Editing a minibinder against a Methylobacterium DUF6894 family protein

The binder covered a surface of the target, a DUF6894 family protein from Methylobacterium, where a long beta strand ran beside a helical face rich in nonpolar side chains. An exposed strand offers backbone hydrogen bonds to a partner, while a nonpolar face offers side chains to bury. Every structure and outcome described here was computed, and none was measured.

The target sequence was: MPRYFFHFRDDHGSLGHVDTVLPDSGAARLAAIKMMGKVLSGEAEKMTLSEMWHLEVVDGAEAPVFALQIHSTSTGRNRRLAN

The 77-residue starting minibinder was: DEEEEEEEEEERLILHITVSLWARKGDGGVKTYRFEMTAEYVATDPFDDEARERFWEFLFRLMLTLAYIAALVLAAQ

This is the structural model for those sequences.
Amino acid sequence: MPRYFFHFRDDHGSLGHVDTVLPDSGAARLAAIKMMGKVLSGEAEKMTLSEMWHLEVVDGAEAPVFALQIHSTSTGRNRRLAN
Amino acid sequence: DEEEEEEEEEERLILHITVSLWARKGDGGVKTYRFEMTAEYVATDPFDDEARERFWEFLFRLMLTLAYIAALVLAAQ
């Protein structure tokens, strides 16, 4: 079964990576979206929100399979406690 | 100067989501699919814990919806 590599980044840099074996590229894309949901939940617990989120999935040949970008823009009344 | 009679300002959080898929064809070609959507969330009180939880629930629901659509389009082939 193919191996897929998941790379997570935000506007502060790399958040990490994961690799796993999955049946096909469709399964890899589904897994990527689920992982992004977990990352966003962690950001909510820290009460922070990066303006950019990027998840990229490549296969064992480093060919792109899936990419998801989320850009957020807000008006300036957002005062989060950074701790 | 303009008078400000509206104390409740709507804060808009606009999410621009871009999804790119690379699918191999049976003969070695590569097909690229691009899906773009914009989602808007309006909050009236950013210091309210319920408003923040609704924001994250909205994001989570949006992410699950995208996963469902992508899976259906690709897996149903």
């Amino acid at each position: 079964m193919p191996r897929y590599f998941f790379h997570f980044r935000d506007d502060h840099g790399s958040l990490g990576h994961v690799d796993t074996v999955l049946p096909d590229s469709g399964a890899a894309r589904l897994a990527a979206i689920k992982m992004m949901g977990k990352v966003l939940s962690g950001e909510a617990e820290k009460m922070t929100l990066s303006e950019m989120w990027h998840l990229e999935v490549v296969d064992g040949a480093e060919a792109p399979v899936f990419a998801l970008q989320i850009h957020s823009t807000s008006t300036g009344r957002n005062r989060r406690l950074a701790n | 100067d303009e008078e400000e009679e509206e104390e409740e300002e709507e804060e808009r959080l606009i999410l621009h989501i871009t999804v790119s898929l690379w699918a191999r064809k049976g003969d070695g070609g590569v097909k690229t699919y691009r899906f773009e959507m914009t989602a808007e969330y309006v909050a009236t009180d950013p210091f309210d814990d319920e408003a923040r939880e609704r924001f994250w629930e909205f994001l989570f629901r949006l992410m699950l919806t995208l996963a469902y659509i992508a899976a259906l389009v690709l897996a149903a082939q």

The starting design had no reliably modelled position on the target. Each mutant was compared with the parent, meaning the best design up to that point, and all edits were in the binder.

The first mutant combined R to I at position 12, I to V at position 14, D to E at position 45 and A to I at position 71. Predicted binding was essentially unchanged. The edits fell in two loops, the first strand and the helix. Neither design settled convincingly on the target, so there were no contacts to compare, and the starting design remained the parent.

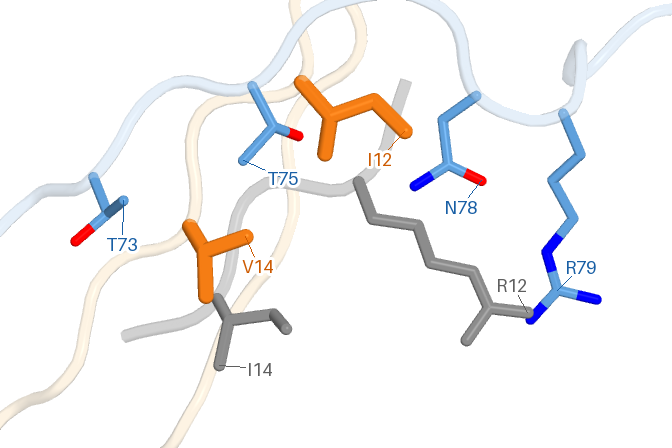
R to I at position 12 and I to V at position 14 near target T73, T75, N78 and R79, with old side chains gray, new ones orange and target residues blue. Each close-up shows one of several predicted models, with close polar atoms joined by dashes; the text counts only contacts that most of the models share.

With E to V at position 11 and D to P at position 45, predicted affinity was much higher. The binder now took a definite position, with its V11 against target L81, while its P45 made no lasting contact. Both edits removed a negative charge from a loop. Valine may have supplied a nonpolar anchor and proline may have stiffened its loop, but their effects could not be separated. This mutant became the parent.

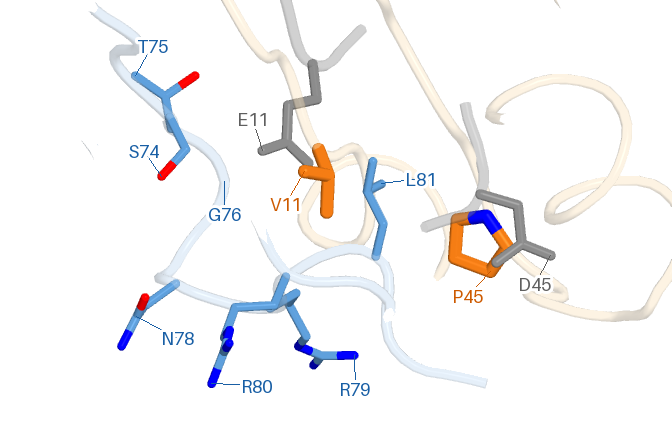
E to V at position 11 and D to P at position 45, with target S74, T75, R79 and L81.

R to N at position 12 weakened predicted binding. Either loop residue formed a backbone hydrogen bond with target T75, and asparagine also rested against it. Elsewhere, binder F55 lost its contact with target L81, which may have outweighed the local gain in this parent. The edit was not kept.

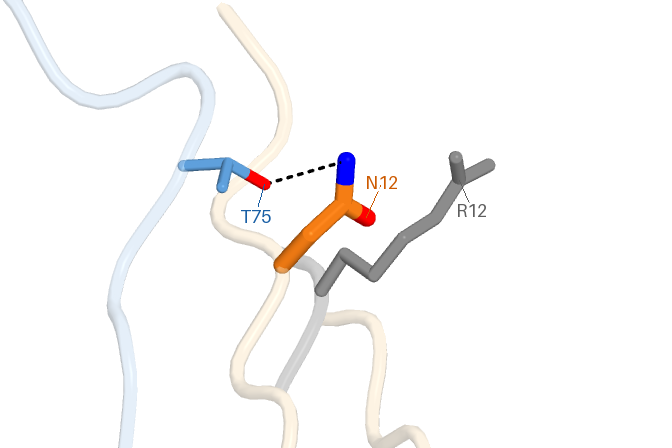
R to N at position 12 beside target T75.

The pairing of F to N at position 47 with R to A at position 52 was predicted to be very harmful. In the parent, R52 on the binder helix lay against target M47, while binder F47, in a loop, had no consistent target partner. The mutant could not be placed reliably and was dropped. Losing the methionine contact, or support that the aromatic ring gave the binder's own fold, could have been responsible.

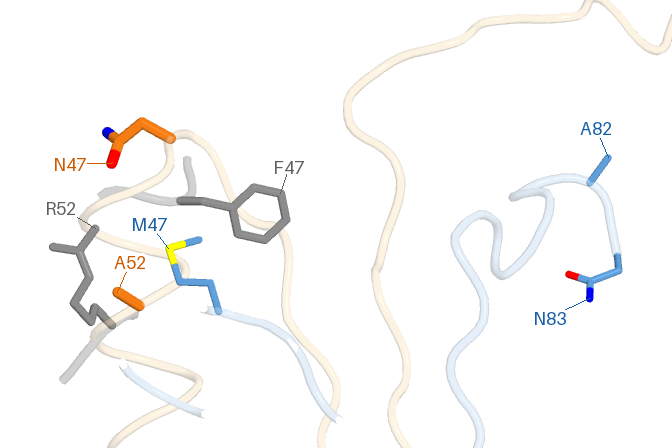
R to A at position 52 and F to N at position 47, with target M47, A82 and N83.

T to L at position 18 and L to W at position 66 gave much lower predicted affinity. Binder T18 had paired its backbone with target Q69, and binder L66 had met target L68, but the mutant had no dependable binding mode. Tryptophan may have been too bulky, and leucine generally suits an exposed strand less well than threonine. The parent stood.

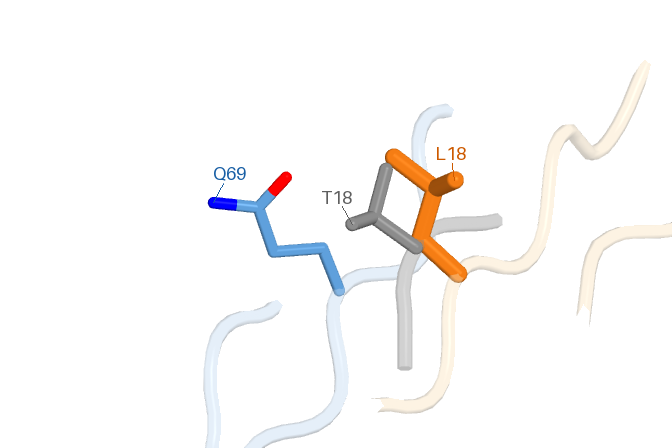
T to L at position 18 beside target Q69.

S to I at position 20 was predicted to be harmless, though no real help. The backbone hydrogen bond to target A67 survived, as it did not involve the side chain. Along the binder helix, R52 gained target A44, L59 lost it, and F55 lost target M47 and L81. The parent was retained.

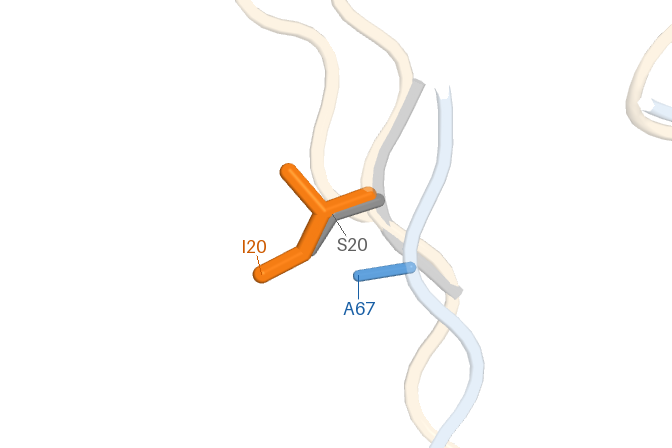
S to I at position 20 beside target A67.

After an edit of L to I at position 66, predicted binding was stronger. Isoleucine only grazed target L68, where leucine had sat firmly. Elsewhere, binder W56 gained a hydrogen bond to target S41, and binder L21 left target R29. Branching closer to the backbone may have let the helix settle differently, since the local contact alone did not explain the gain. The edit was carried forward.

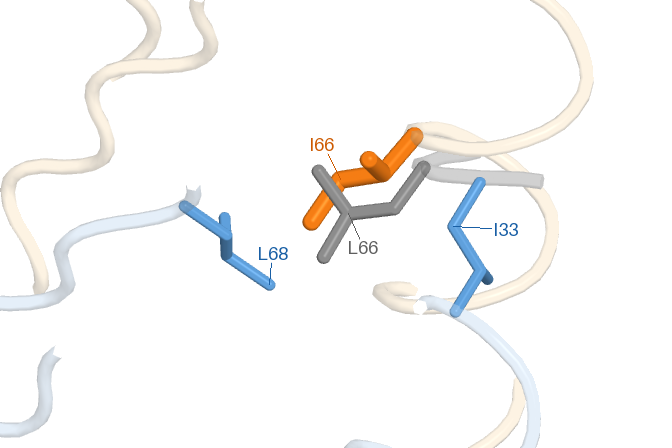
L to I at position 66, with target I33 and L68.

E to V at position 7 together with L to K at position 59 made predicted binding far weaker. Binder E7 had no regular target contact, but binder L59 had nestled against target L40 and A44. The mutant lost its defined placement, plausibly because burying a lysine charge in that nonpolar patch was costly, although the edits were not tested apart. Neither was kept.

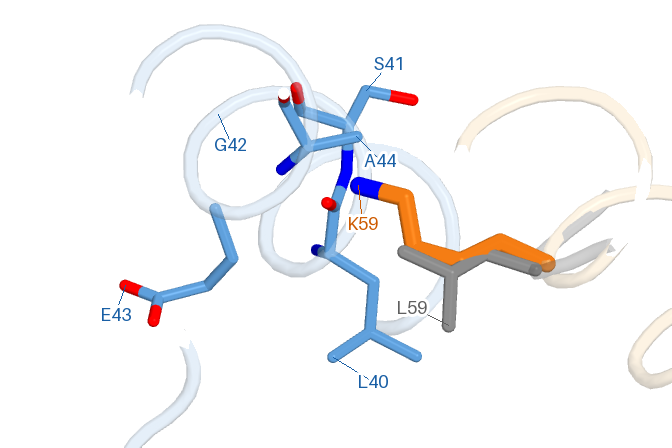
L to K at position 59, with the mutant laid onto the parent's pose near target L40, S41 and A44.

For E to R at position 7 with I to L at position 17, predicted affinity was much lower. Position 7 still had no stable partner, and leucine met target I70 as isoleucine had. However, binder W56 lost its hydrogen bond to target S41, and binder A67 parted from target I33. A differently shaped strand residue may have displaced the helix, though the charge reversal could also have mattered. The mutant was discarded.

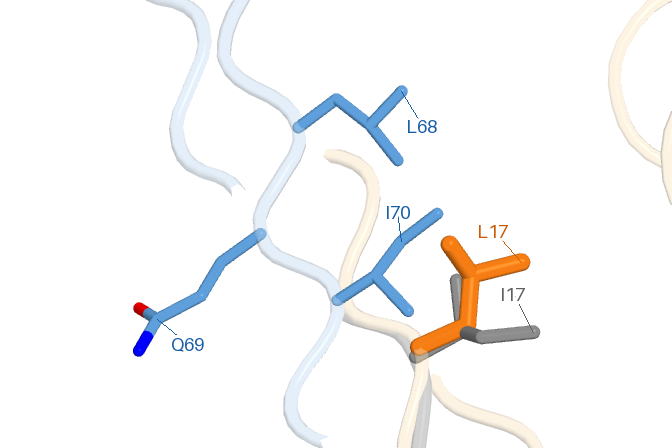
I to L at position 17, with target L68, Q69 and I70.

The next mutant carried E to D at position 6, I to D at position 17, F to E at position 47 and W to H at position 56. The set was predicted to be severely harmful. In the parent, binder I17 touched target I70, binder F47 by now touched target M47, and binder W56 lay against target S41 and A44, hydrogen bonding to the serine. No trustworthy complex remained, probably in part because acids had replaced nonpolar contact residues. The parent stayed.

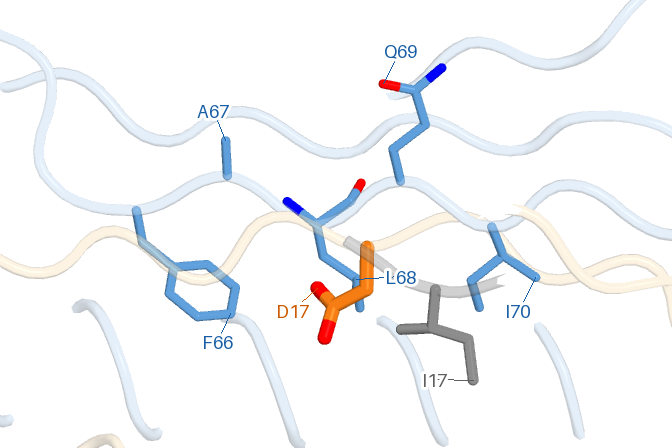
I to D at position 17, with the mutant overlaid on the parent's pose beside target F66 through I70.

L to M at position 64 left predicted affinity about level. Neither side chain engaged the target steadily, consistent with a mild exchange outside the interface. Binder L13 picked up target L49, while binder W56 lost its hydrogen bond to target S41. The edit was not adopted.

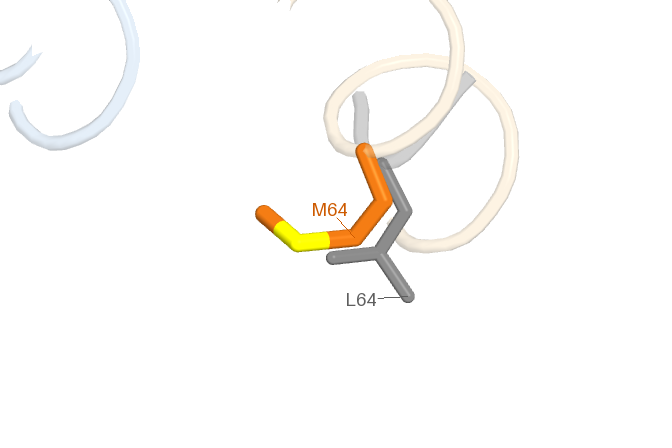
L to M at position 64, with no target residue near enough to draw.

L to I at position 13, V to Q at position 19, S to I at position 20 and W to T at position 56 were together predicted to be helpful. Position 13 traded target S74 and L81 for target L49. Position 19 went from firm contact with target F66 to brushing F66, A67 and L68, and position 20 kept its backbone bond to target A67. The smaller binder T56 scarcely reached target S41 and A44, so the tryptophan's hydrogen bond appeared dispensable. Binder I66 gained target I33 and L68, while binder F55 and L59 lost target M47 and A44, respectively. Nonpolar repacking may have explained the gain, but no single edit could be credited. All four entered the parent.

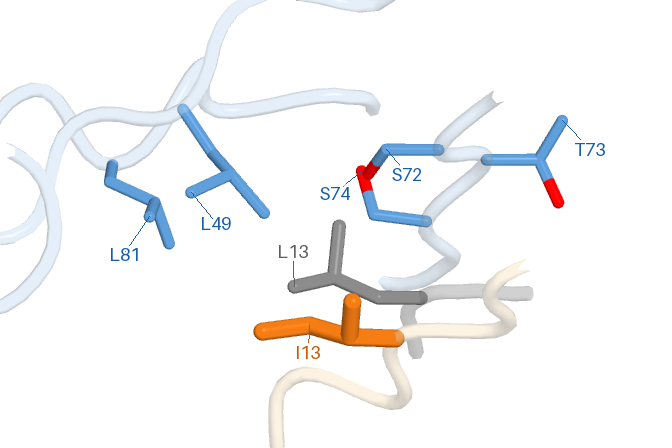
L to I at position 13, with target L49, S72, S74 and L81.

F to N at position 47 and R to A at position 52 were then tried on this parent, and predicted binding was weaker. Binder F47 had leaned on target M47, and binder R52 on target E45 and M47. Neither shorter replacement held a contact, which suggested that this edge of the site had been uncovered. The pair was set aside.

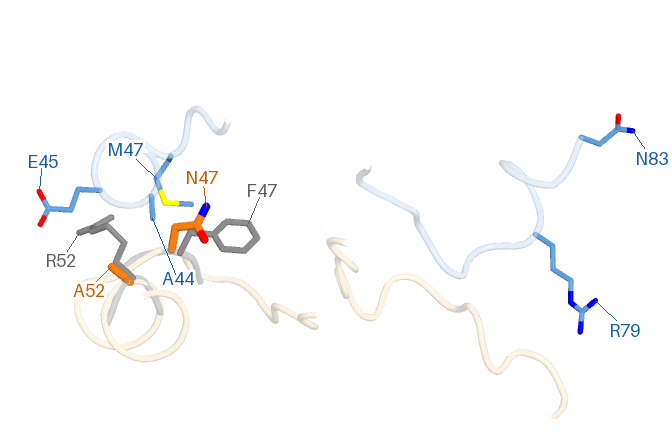
F to N at position 47 and R to A at position 52, with target A44, E45 and M47.

A mutant with E to H at position 10, Q to L at position 19, L to R at position 21 and L to F at position 59 had lower predicted affinity. Position 10 still only skimmed target T75 and G76. Binder L19 sat closer against target F66 and L68, and binder F59 reached beyond target L40 to A44 and L49. Binder R52 gained a hydrogen bond to the target E45 backbone, and binder F55 met target M47. However, position 21 gave up target F66 and put a positive charge beside target R29, while binder L15, I66 and A67 lost target I70, L68 and I33, respectively. Repulsion and lost packing may have outweighed the gains, and the parent was unchanged.

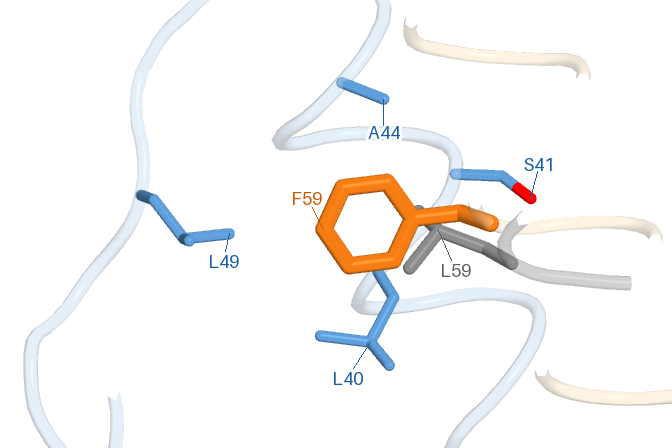
L to F at position 59, with target L40, S41, A44 and L49.

Combining I to V at position 17, Q to N at position 19, F to H at position 47 and L to Q at position 59 greatly weakened predicted binding. Binder I17, F47 and L59 had covered target I70, M47 and L40, respectively, while binder Q19 had only light contacts. Shrinking those nonpolar residues or making them polar may have been why the mutant found no clear position. None of the edits was kept.

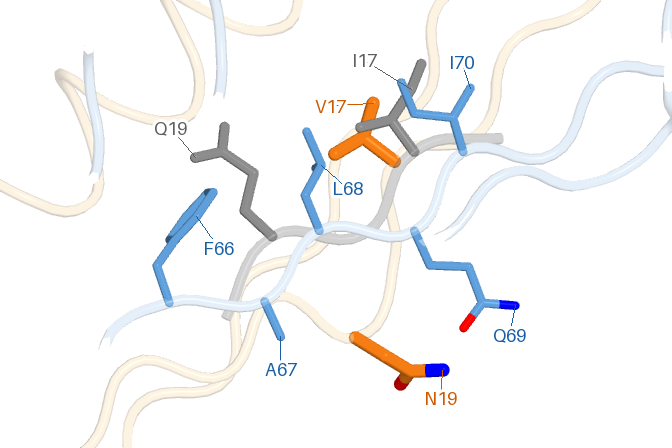
I to V at position 17 and Q to N at position 19, beside target F66 through I70.

R to N at position 12 with R to A at position 52 raised predicted affinity. The binder shifted on the target. Its N12 kept the backbone pairing with target T75 and added another hydrogen bond there, and its A52 sat against target S41, where arginine had reached target E45 and M47. Binder V11, Q19 and L21 gained target G76, L68 and R29, respectively, while binder I17 lost target I70 and binder F55 lost target A44 and L49. Both edits had appeared in less favorable mutants, so their value seemed to depend on the surrounding sequence. Alanine may have allowed a closer approach when binder F47 was still present. This mutant became the parent.

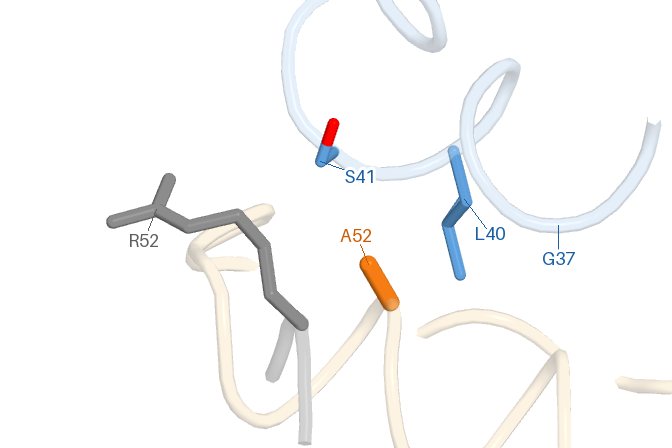
R to A at position 52, with the old binder laid onto the new pose near target G37, L40 and S41.

I to L at position 13 and F to P at position 47 were predicted to be very harmful. Binder I13 had only brushed target S72 and T73, whereas binder F47 had come to rest on target L40. The mutant could not be positioned with any certainty and was dropped. Earlier parents had tolerated leucine at position 13, so proline, which removed the aromatic ring and constrained the loop, was the likelier cause.

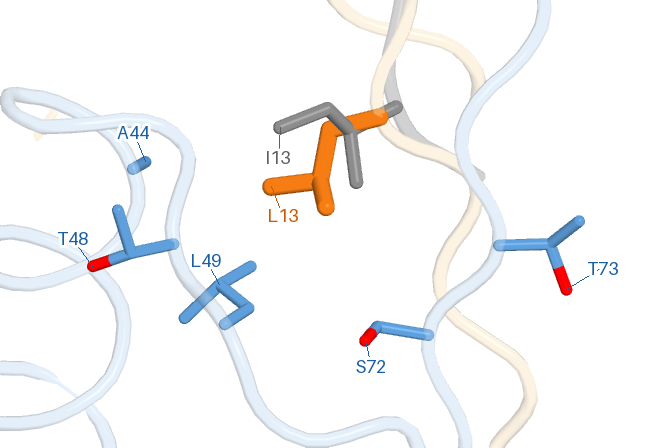
I to L at position 13, with target L49, S72 and T73.

The best design overall was the parent formed by R to N at position 12 and R to A at position 52. It also carried V11, I13, Q19, I20, P45, T56 and I66 from earlier edits. Its interface was modelled with confidence, and its predicted binding was far stronger than that of the starting design.

Its sequence was: DEEEEEEEEEVNIILHITQILWARKGDGGVKTYRFEMTAEYVATPPFDDEAAERFTEFLFRLMLTIAYIAALVLAAQ

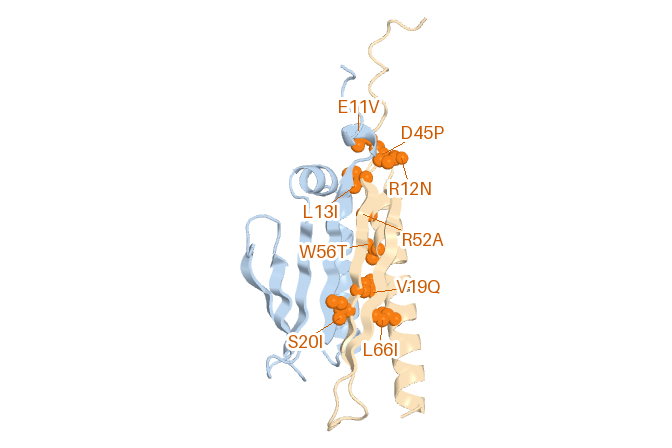
The whole final complex, with the target pale blue, the binder pale orange and side chains that differ from the start as orange spheres.

The predictions favored a binder strand paired along the target strand, with binder positions 12, 14, 16, 18, 20 and 22 making backbone hydrogen bonds to target T75, T73, H71, Q69, A67 and V65. Side chains could vary there, as serine and isoleucine did at position 20. Nonpolar binder L15, L21 and W22 added cover over target I70 and F66. In the preceding loop, binder V11 met target G76 and binder E9 formed a salt bridge with target R79.

Against the target's helical face, the predictions favored nonpolar side chains: binder A43, F47 and F55 around target L40, and binder L59, F60 and M63 over target L30, I33 and M36. They preferred isoleucine to leucine at position 66, and a small alanine at position 52 when N12 and F47 accompanied it. They disfavored mutants that replaced binder F47 or I17, or that placed a charged or polar residue at position 59, tryptophan at position 66 or a positive charge near target R29, although each of these warnings came from edits made in combination.